A minibinder for a Hymenobacter response regulator receiver protein

The surface this binder covers, on a response regulator receiver protein from Hymenobacter, is an exposed strand edge with a helix on either side. The 94-residue binder pairs its second strand with that edge and lays its first and fourth helices against the flanks. All structures and binding outcomes here are predictions, with no experimental measurements behind them.

Target sequence: MDTLIIDDNPTGIFLTTRLLRREGQPADVITAFVSPVEAVAFFRQQVLTGPLPQLVLLDLNMPLLSGWDVLDALKPLEAHLLDRCVFYVLTSSLAPADAARARQYPLVAGVLHKPLDGAKIQAMHARLQQTRPT

Starting binder: MKNYRIFVYSEDGEGIVYMIVPKDMDLSDEEIKEIASGAGIDEEIVKEVVGEEEYEKFFYMDEEYNVLTAEADTLEDAIKVVELMKKVNEYLNQ

Structure prediction before any mutation:
């Protein structure tokens, strides 16, 4: 499963890629953007004619452009993305407000609470296989 | 004009990672070394799979950190680099 990570912290990218690699398939491709601005530009460029990742892992806690700001910026593209990309947002908060807010975004299939582990990745992948045609 | 650096790394041939970084973003030595610790992609295999012309256009070995790197002038070309490396990943995992 081709996966895109959006996280302005390179250490966060490395940890997440390590878990995805451990729990994924050898042919899986992981792409990462350290810039949420460039990640939004990627979707704008690719949405009509380009390849898109099947899964997007989006960190919420980014200081200049938050994960929520990214989702808001993608709203004009939503109709073109809904059957092609699935988002999971990453949060360190235990408060239910993040889950409630995430449900307001049709692109978002779920929330992963940090720290990430193999079981959370496996559960996410299993859920995606049940709900998305290949 | 913005430029992009694409770090390409893999451990044990599983899940190749392509981190797209604007060239004006500062990464610390520790961050680059963390990326480089996953290096191991043979540049000769990359040349064979993508072709020498495309290889010379985008790719080089970063001698300071001994990691295969690519550069692109535009986001469109950065995405093309990732697509070329998908072919390398398929070759390595077939």
């Amino acid at each position: 499963m081709d996966t895109l990570i959006i996280d302005d912290n390179p250490t966060g990218i490395f940890l997440t890629t390590r878990l995805l690699r451990r729990e994924g398939q050898p042919a899986d491709v992981i792409t990462a953007f350290v810039s949420p601005v460039e990640a939004v530009a990627f979707f704008r460029q690719q949405v009509l004619t380009g390849p898109l990742p099947q899964l997007v892992l989006l960190d919420l806690n980014m200081p200049l452009l938050s994960g929520w700001d990214v989702l808001d910026a993608l709203k004009p593209l939503e109709a073109h993305l809904l059957d092609r990309c699935v988002f999971y947002v990453l949060t360190s908060s235990l408060a239910p407000a993040d889950a409630a807010r995430a449900r307001q975004y049709p692109l978002v299939a779920g929330v992963l609470h940090k720290p990430l582990d193999g079981a959370k990745i496996q559960a996410m992948h299993a859920r995606l296989q049940q709900t998305r045609p290949t | 004009m913005k430029n992009y650096r694409i770090f390409v790394y893999s451990e044990d041939g599983e899940g190749i990672v392509y981190m797209i970084v604007p060239k004006d973003m500062d990464l610390s030595d520790e961050e680059i070394k963390e990326i480089a610790s996953g290096a191991g992609i043979d540049e000769e295999i990359v040349k064979e799979v993508v072709g020498e012309e495309e290889y010379e256009k985008f790719f080089y070995m970063d001698e300071e950190y001994n990691v295969l790197t690519a550069e692109a002038d535009t986001l469109e070309d950065a995405i093309k680099v990732v697509e070329l490396m998908k072919k390398v990943n398929e070759y390595l995992n077939q």

At the outset, binder Y18 and I20 form backbone hydrogen bonds with target I30 and A32. On one side, binder M19 rests against target I13 and V34; on the other, binder L75 and I79 meet the patch around target F42. Each variant is made from, and compared with, the best design so far, the baseline.

From what the model says, G38N likely has no effect on binding. Neither glycine nor asparagine at this position in the binder's first helix keeps contact with the target. A hydrogen bond appears between binder E14 and target R21, involving the backbone, but the baseline stays.

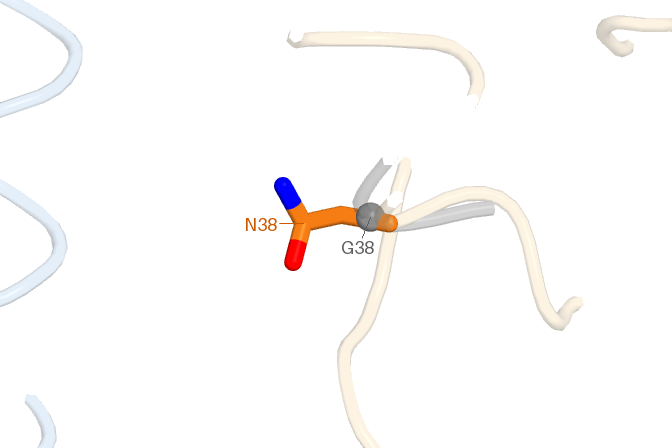
G38N, with no target residue near enough to draw; close-ups show old side chains in gray, new ones in orange and target residues in blue. These views use one predicted model apiece and draw its polar contacts as dashes; only those that persist from model to model count as bonds in the text.

Once E14D+E31K is in the sequence, predicted affinity is about unchanged, and the pair is left behind. The shorter acid at binder 14 still grazes target R21. In the first helix, binder E31 lies against target P10, whereas the lysine only brushes target T11. Binder L27 takes up contact with P10, which may compensate.

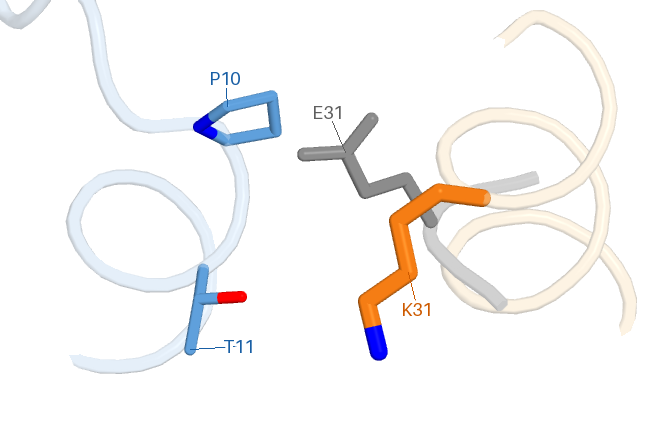
E31K beside target P10 and T11.

Once M19Y+E34W is made, the binder is expected to grip more loosely than the baseline. Binder M19 sits against target I13 and V34, and binder E34 against target F14. With both enlarged to aromatics, the model cannot place the binder reliably. Crowding is plausible, though either change could be responsible.

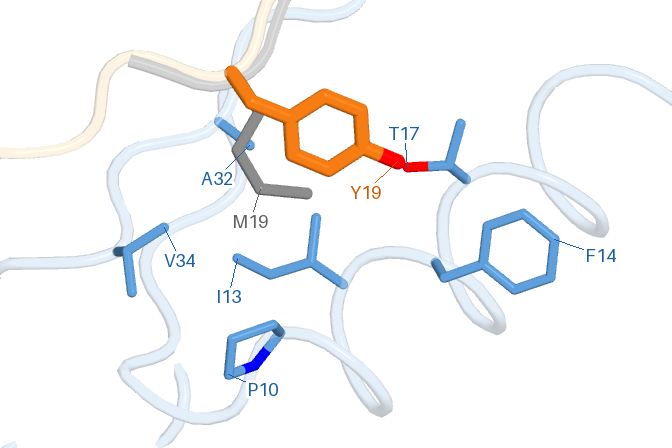
M19Y among target P10, I13, F14, T17, A32 and V34.

When you put E83M into the binder, computed affinity holds. The glutamate in the fourth helix hardly reaches target P51, while methionine settles against it, as a nonpolar chain can. The salt bridge from binder K86 to target D2 disappears, however, and with no net gain the change is not kept.

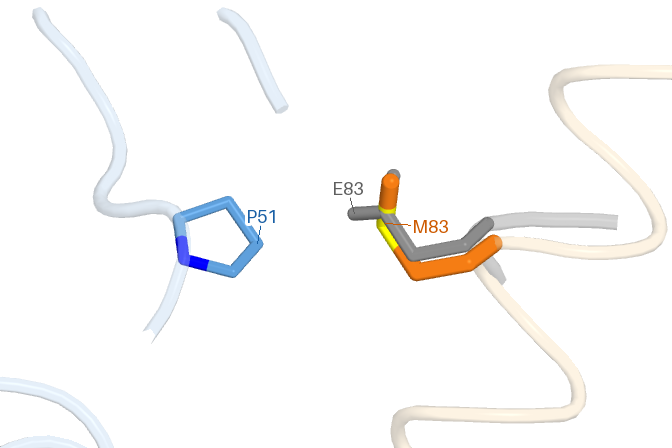
E83M next to target P51.

For M19D+M25T+N89K, the predicted call is greatly reduced binding. Both binder methionines touch target V34 in the baseline, and binder N89 just reaches target A27 and V29. The variant has no dependable docking. I suspect M19D most, since it puts a charge against nonpolar target I13 and V34, but it is not isolated.

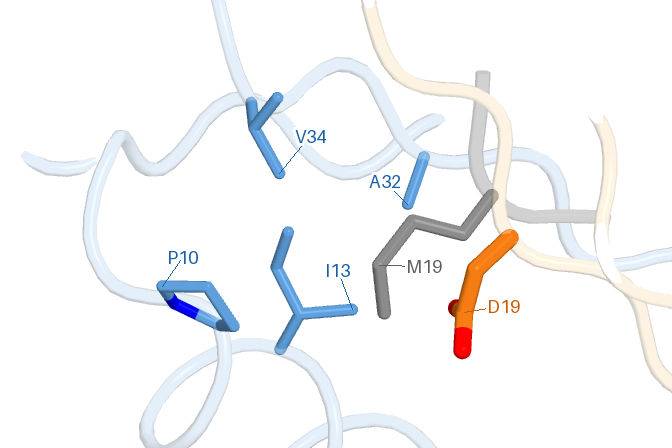
M19D laid onto the earlier design's pose, with target P10, I13, A32 and V34.

According to the model, E76D+I79Q+V82L likely diminishes binding. All three lie in the binder's fourth helix, where E76 and V82 only skim target Q45 and T31, respectively, and I79 presses on target F42 and Q46. No reliable complex emerges. A polar amide may be a poor replacement for isoleucine beside that phenyl ring.

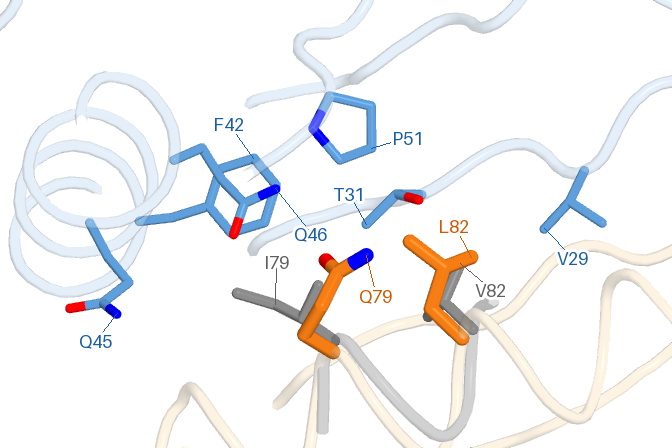
I79Q and V82L with target V29, T31, F42, Q45, Q46 and P51.

With V17F+M19D in the sequence, predicted affinity is far lower. Binder V17 fits against target T17 and I30, on the same face of the strand as binder M19. Again the binding arrangement is uncertain. Aspartate at 19 is common to both large losses so far, although the bulky phenylalanine could do harm of its own.

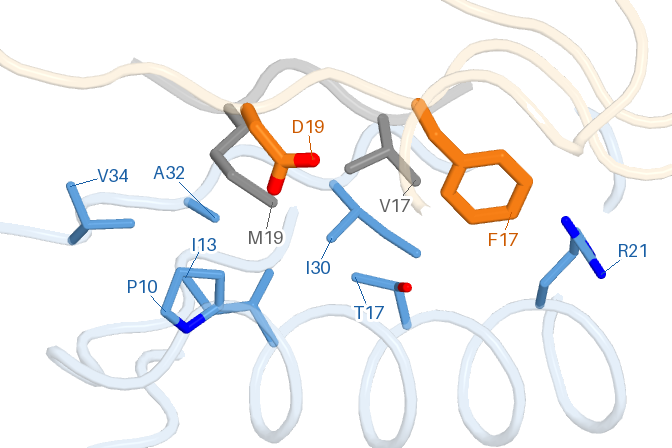
V17F and M19D laid onto the earlier design's pose, with target P10, I13, T17, R21, I30, A32 and V34.

Once P22M+V67I is made, the binder should grip more tightly, by the model's estimate, and this becomes the baseline. Binder P22, at the end of the pairing strand, touches target S35; the methionine has no lasting partner here, and binder 67 has none before or after. Some packing elsewhere is even lost, so the contacts do not explain the gain.

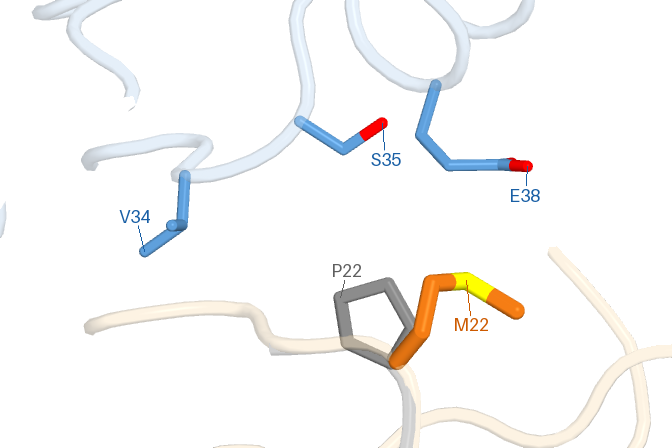
P22M near target V34, S35 and E38.

When you put E14G+I16F into the binder, computed affinity rises, and both changes are carried forward. Glycine gives up the faint touch of binder E14 on target P26. Binder I16 has no regular partner, but phenylalanine reaches target R21. Aromatic rings lie well against arginine, which may help, although the glycine could also contribute by freeing the backbone.

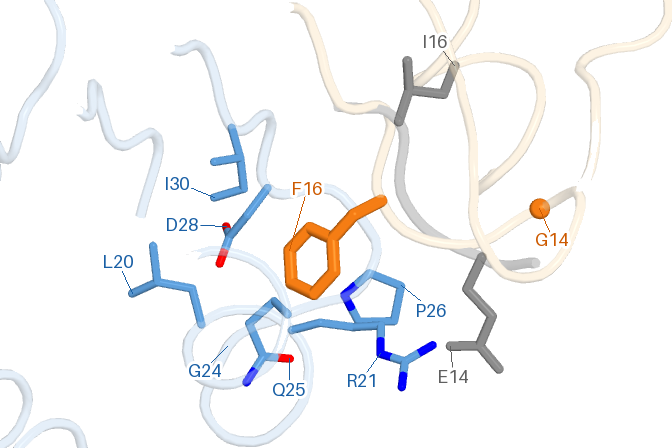
E14G and I16F with target L20, R21, G24, Q25, P26, D28 and I30.

For E34W+N89I, the prediction is reduced binding. Binder E34 touches target F14, and the tryptophan spreads further, onto target L15 and R18, with a backbone hydrogen bond to R18. But binder E11 loses its salt bridge to that arginine, and isoleucine at binder 89 trades a hydrogen bond to the backbone of target A27 for simple packing. The added surface apparently does not repay those polar losses.

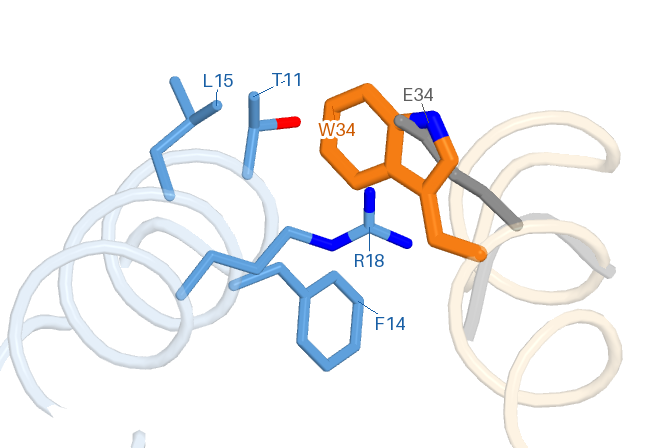
E34W with target T11, F14, L15 and R18, the old binder laid onto the new pose.

From what the model says, F16G+I79E likely diminishes binding severely. It strips away the binder ring lying on target R21 and puts a charge where binder I79 meets target F42 and Q46. The binder no longer finds a convincing position. Both polar replacements at 79 thus accompany losses, though neither comes alone.

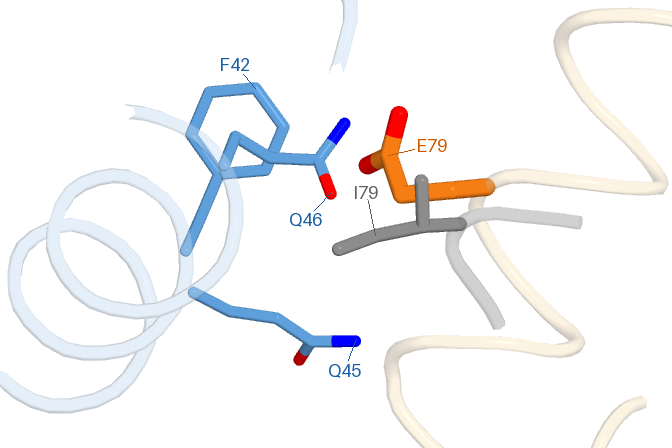
I79E facing target F42, Q45 and Q46.

Once F7Y is in the sequence, predicted affinity is higher, and the tyrosine joins the baseline. This single change adds a hydroxyl in the binder's first strand, where neither residue holds a target contact. The benefit may come through the binder's own fold; the interface offers no explanation.

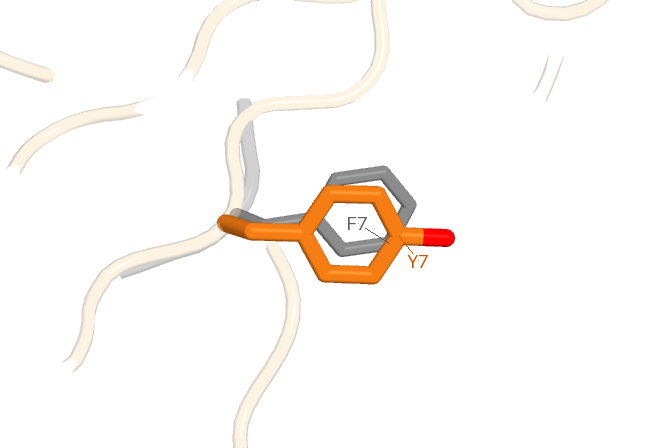
F7Y, with no target residue close enough to draw.

With M25K+S37E made, the binder is predicted to grip more tightly, giving a new baseline. Binder M25, in a loop, is by now off the target, while lysine just reaches target D8 and V34. Binder 37 makes no contact either way. A backbone hydrogen bond forms between binder V21 and target V34. That longer pairing or the charge near D8 could help, despite binder L75 leaving target F33.

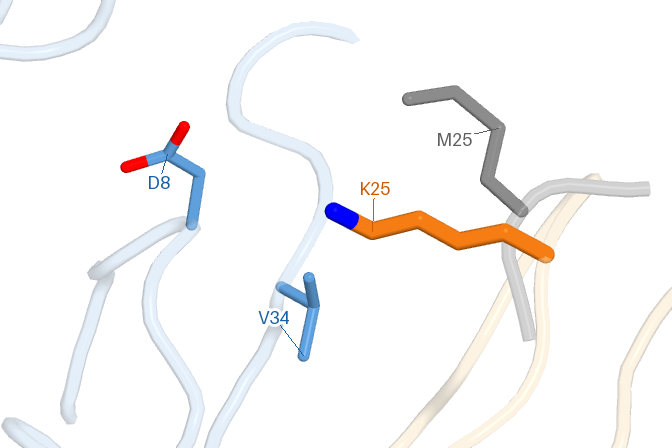
M25K near target D8 and V34.

When you put Y4F+K86Y into the binder, modelled affinity falls. Phenylalanine at binder 4 still leans on target E38 but lacks the hydroxyl that hydrogen-bonds to it. Tyrosine at binder 86 keeps the contact with target V29 and forfeits the salt bridge to target D2. That bridge has gone before without a net cost, which casts some suspicion on the missing hydroxyl.

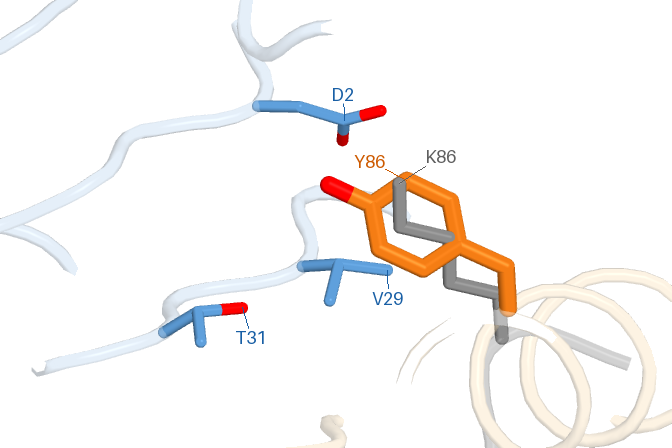
K86Y with target D2, V29 and T31.

For V8I+G38N+F58Y, the predicted call is enhanced binding, and all three are kept. None of these binder positions touches the target steadily, before or after, but the binder shifts. Its Y9 gains packing on target F14 and a hydrogen bond to target T17, and its E11 settles against target R18, while its F16 comes off the side of target R21. The effect looks indirect, and G38N alone made no difference earlier.

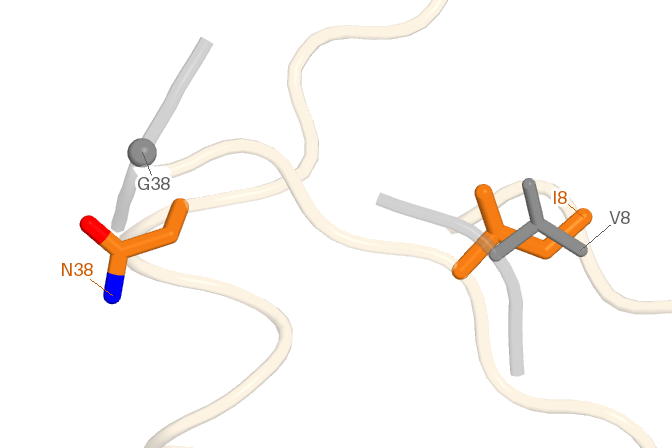
V8I and G38N, with no target residue near enough to draw.

The model suggests that F16L+M22P+V81A likely diminishes binding. Leucine preserves the backbone hydrogen bond from binder 16 to target R21, and binder 81 stays out of contact. Restoring proline at binder 22 swaps the packing methionine now makes on target E38 for target S35. Binder I20 also loses its backbone bond to target V34, so the proline may be restricting the strand's end.

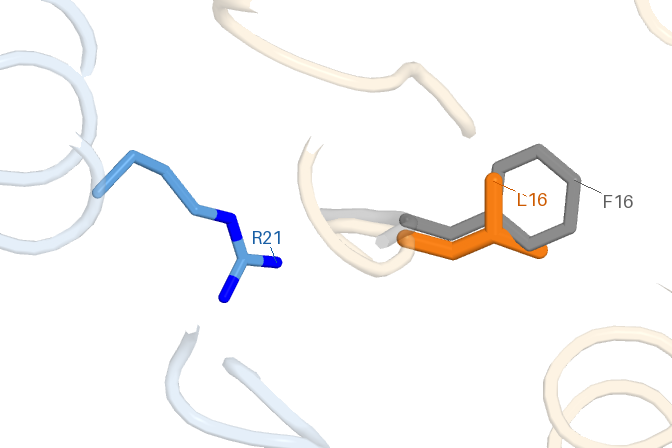
F16L beside target R21.

Once E31K is in the sequence on its own, predicted affinity is lower. Like the glutamate, the binder's lysine lies against target P10, and it even adds a hydrogen bond to target T11, so the contacts do not account for the loss. Its neutral showing earlier came with E14D and a different baseline.

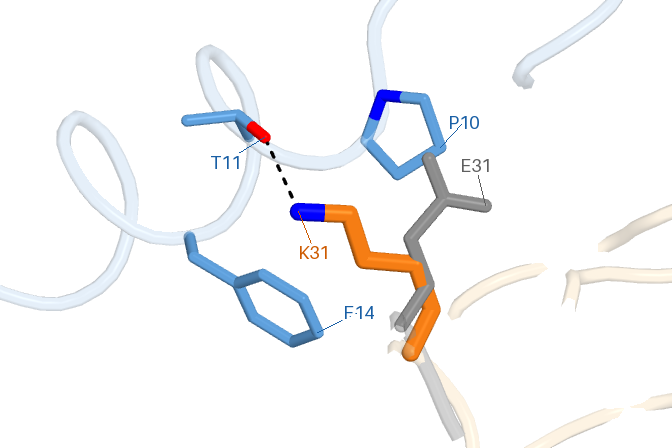
E31K with target P10, T11 and F14.

Once F16I+I32V is made, the binder is expected to hold on more loosely than the baseline. Binder 32 remains clear of the target. At binder 16, the backbone bond to target R21 gives way to packing on target R21, P26, D28 and I30. Meanwhile binder Y9 loses target F14 and T17, and binder E11 its packing on target R18. The local gain seems to come at the expense of the hold on that helix.

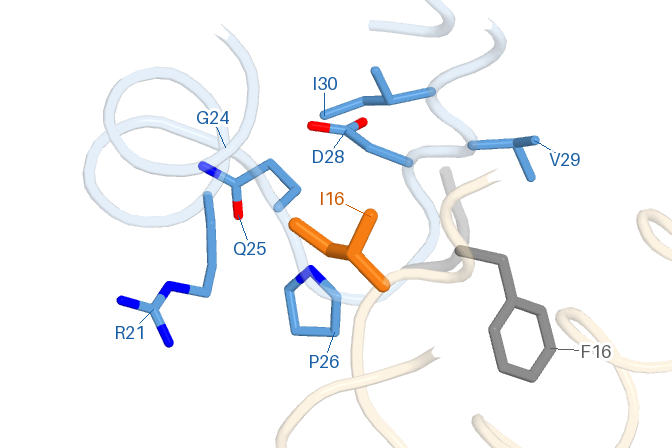
F16I with target R21, G24, Q25, P26, D28, V29 and I30, the old binder laid onto the new pose.

When you put Y18F into the binder, computed affinity holds, and the baseline stays. Either ring covers target V29 and T31, and the backbone bonds to target I30 and A32 persist. A few polar contacts come and go elsewhere, but this hydroxyl looks dispensable.

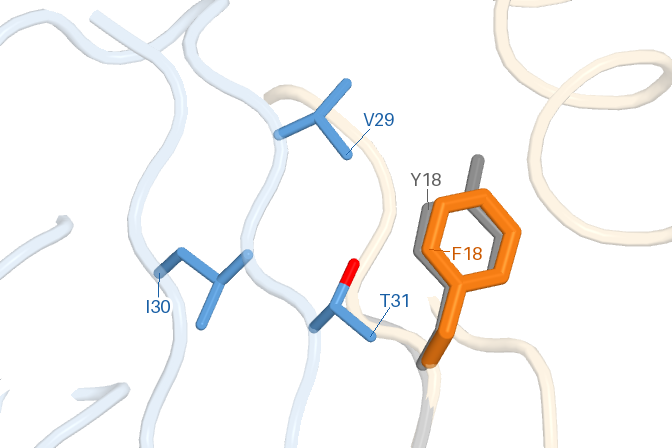
Y18F against target V29, I30 and T31.

The best design overall is the one reached with V8I+G38N+F58Y. It carries F7Y+V8I+E14G+I16F+P22M+M25K+S37E+G38N+F58Y+V67I, has a confidently modelled interface and is predicted to bind far better than the start.

Final binder: MKNYRIYIYSEDGGGFVYMIVMKDKDLSDEEIKEIAENAGIDEEIVKEVVGEEEYEKYFYMDEEYNILTAEADTLEDAIKVVELMKKVNEYLNQ

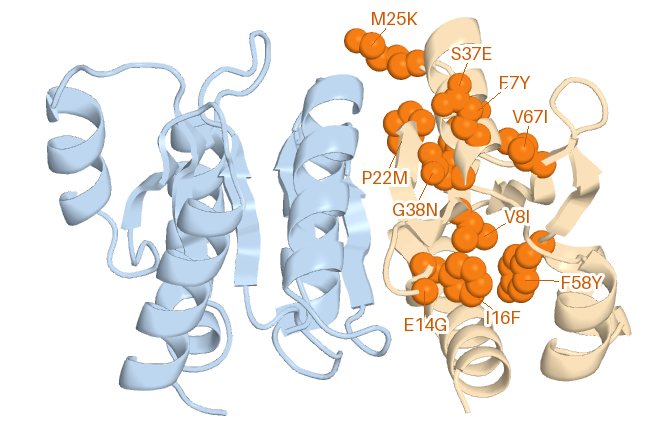
The whole final complex, with the target pale blue, the binder pale orange and side chains that differ from the start as orange spheres.

The predictions favor a binder whose residues 18 and 20 pair through their backbones with target I30, A32 and V34, with nonpolar side chains on both faces of that strand. In the binder, that means valine at 17, a ring at 18 with or without its hydroxyl, methionine at 19 against target I13, F14 and V34, and isoleucine at 20. L75 and I79 supply aliphatic cover for the patch around target F42. Around this core, the favored design sets binder Y4 against target E38, Y9 against target F14 and T17, and E11 against target R18 and R21. It has phenylalanine at binder 16, methionine rather than proline at 22, and glutamate at 31 and 34.

The changes to avoid are aspartate or tyrosine at binder 19, polar residues at 79, tryptophan at 34 and smaller residues at 16, though all were tested alongside other changes, and lysine at 31, which lowers predicted binding by itself. Extra contacts are no guarantee of a predicted gain on this target, and several gains come from positions that do not touch it, so the fold supporting the interface deserves attention too.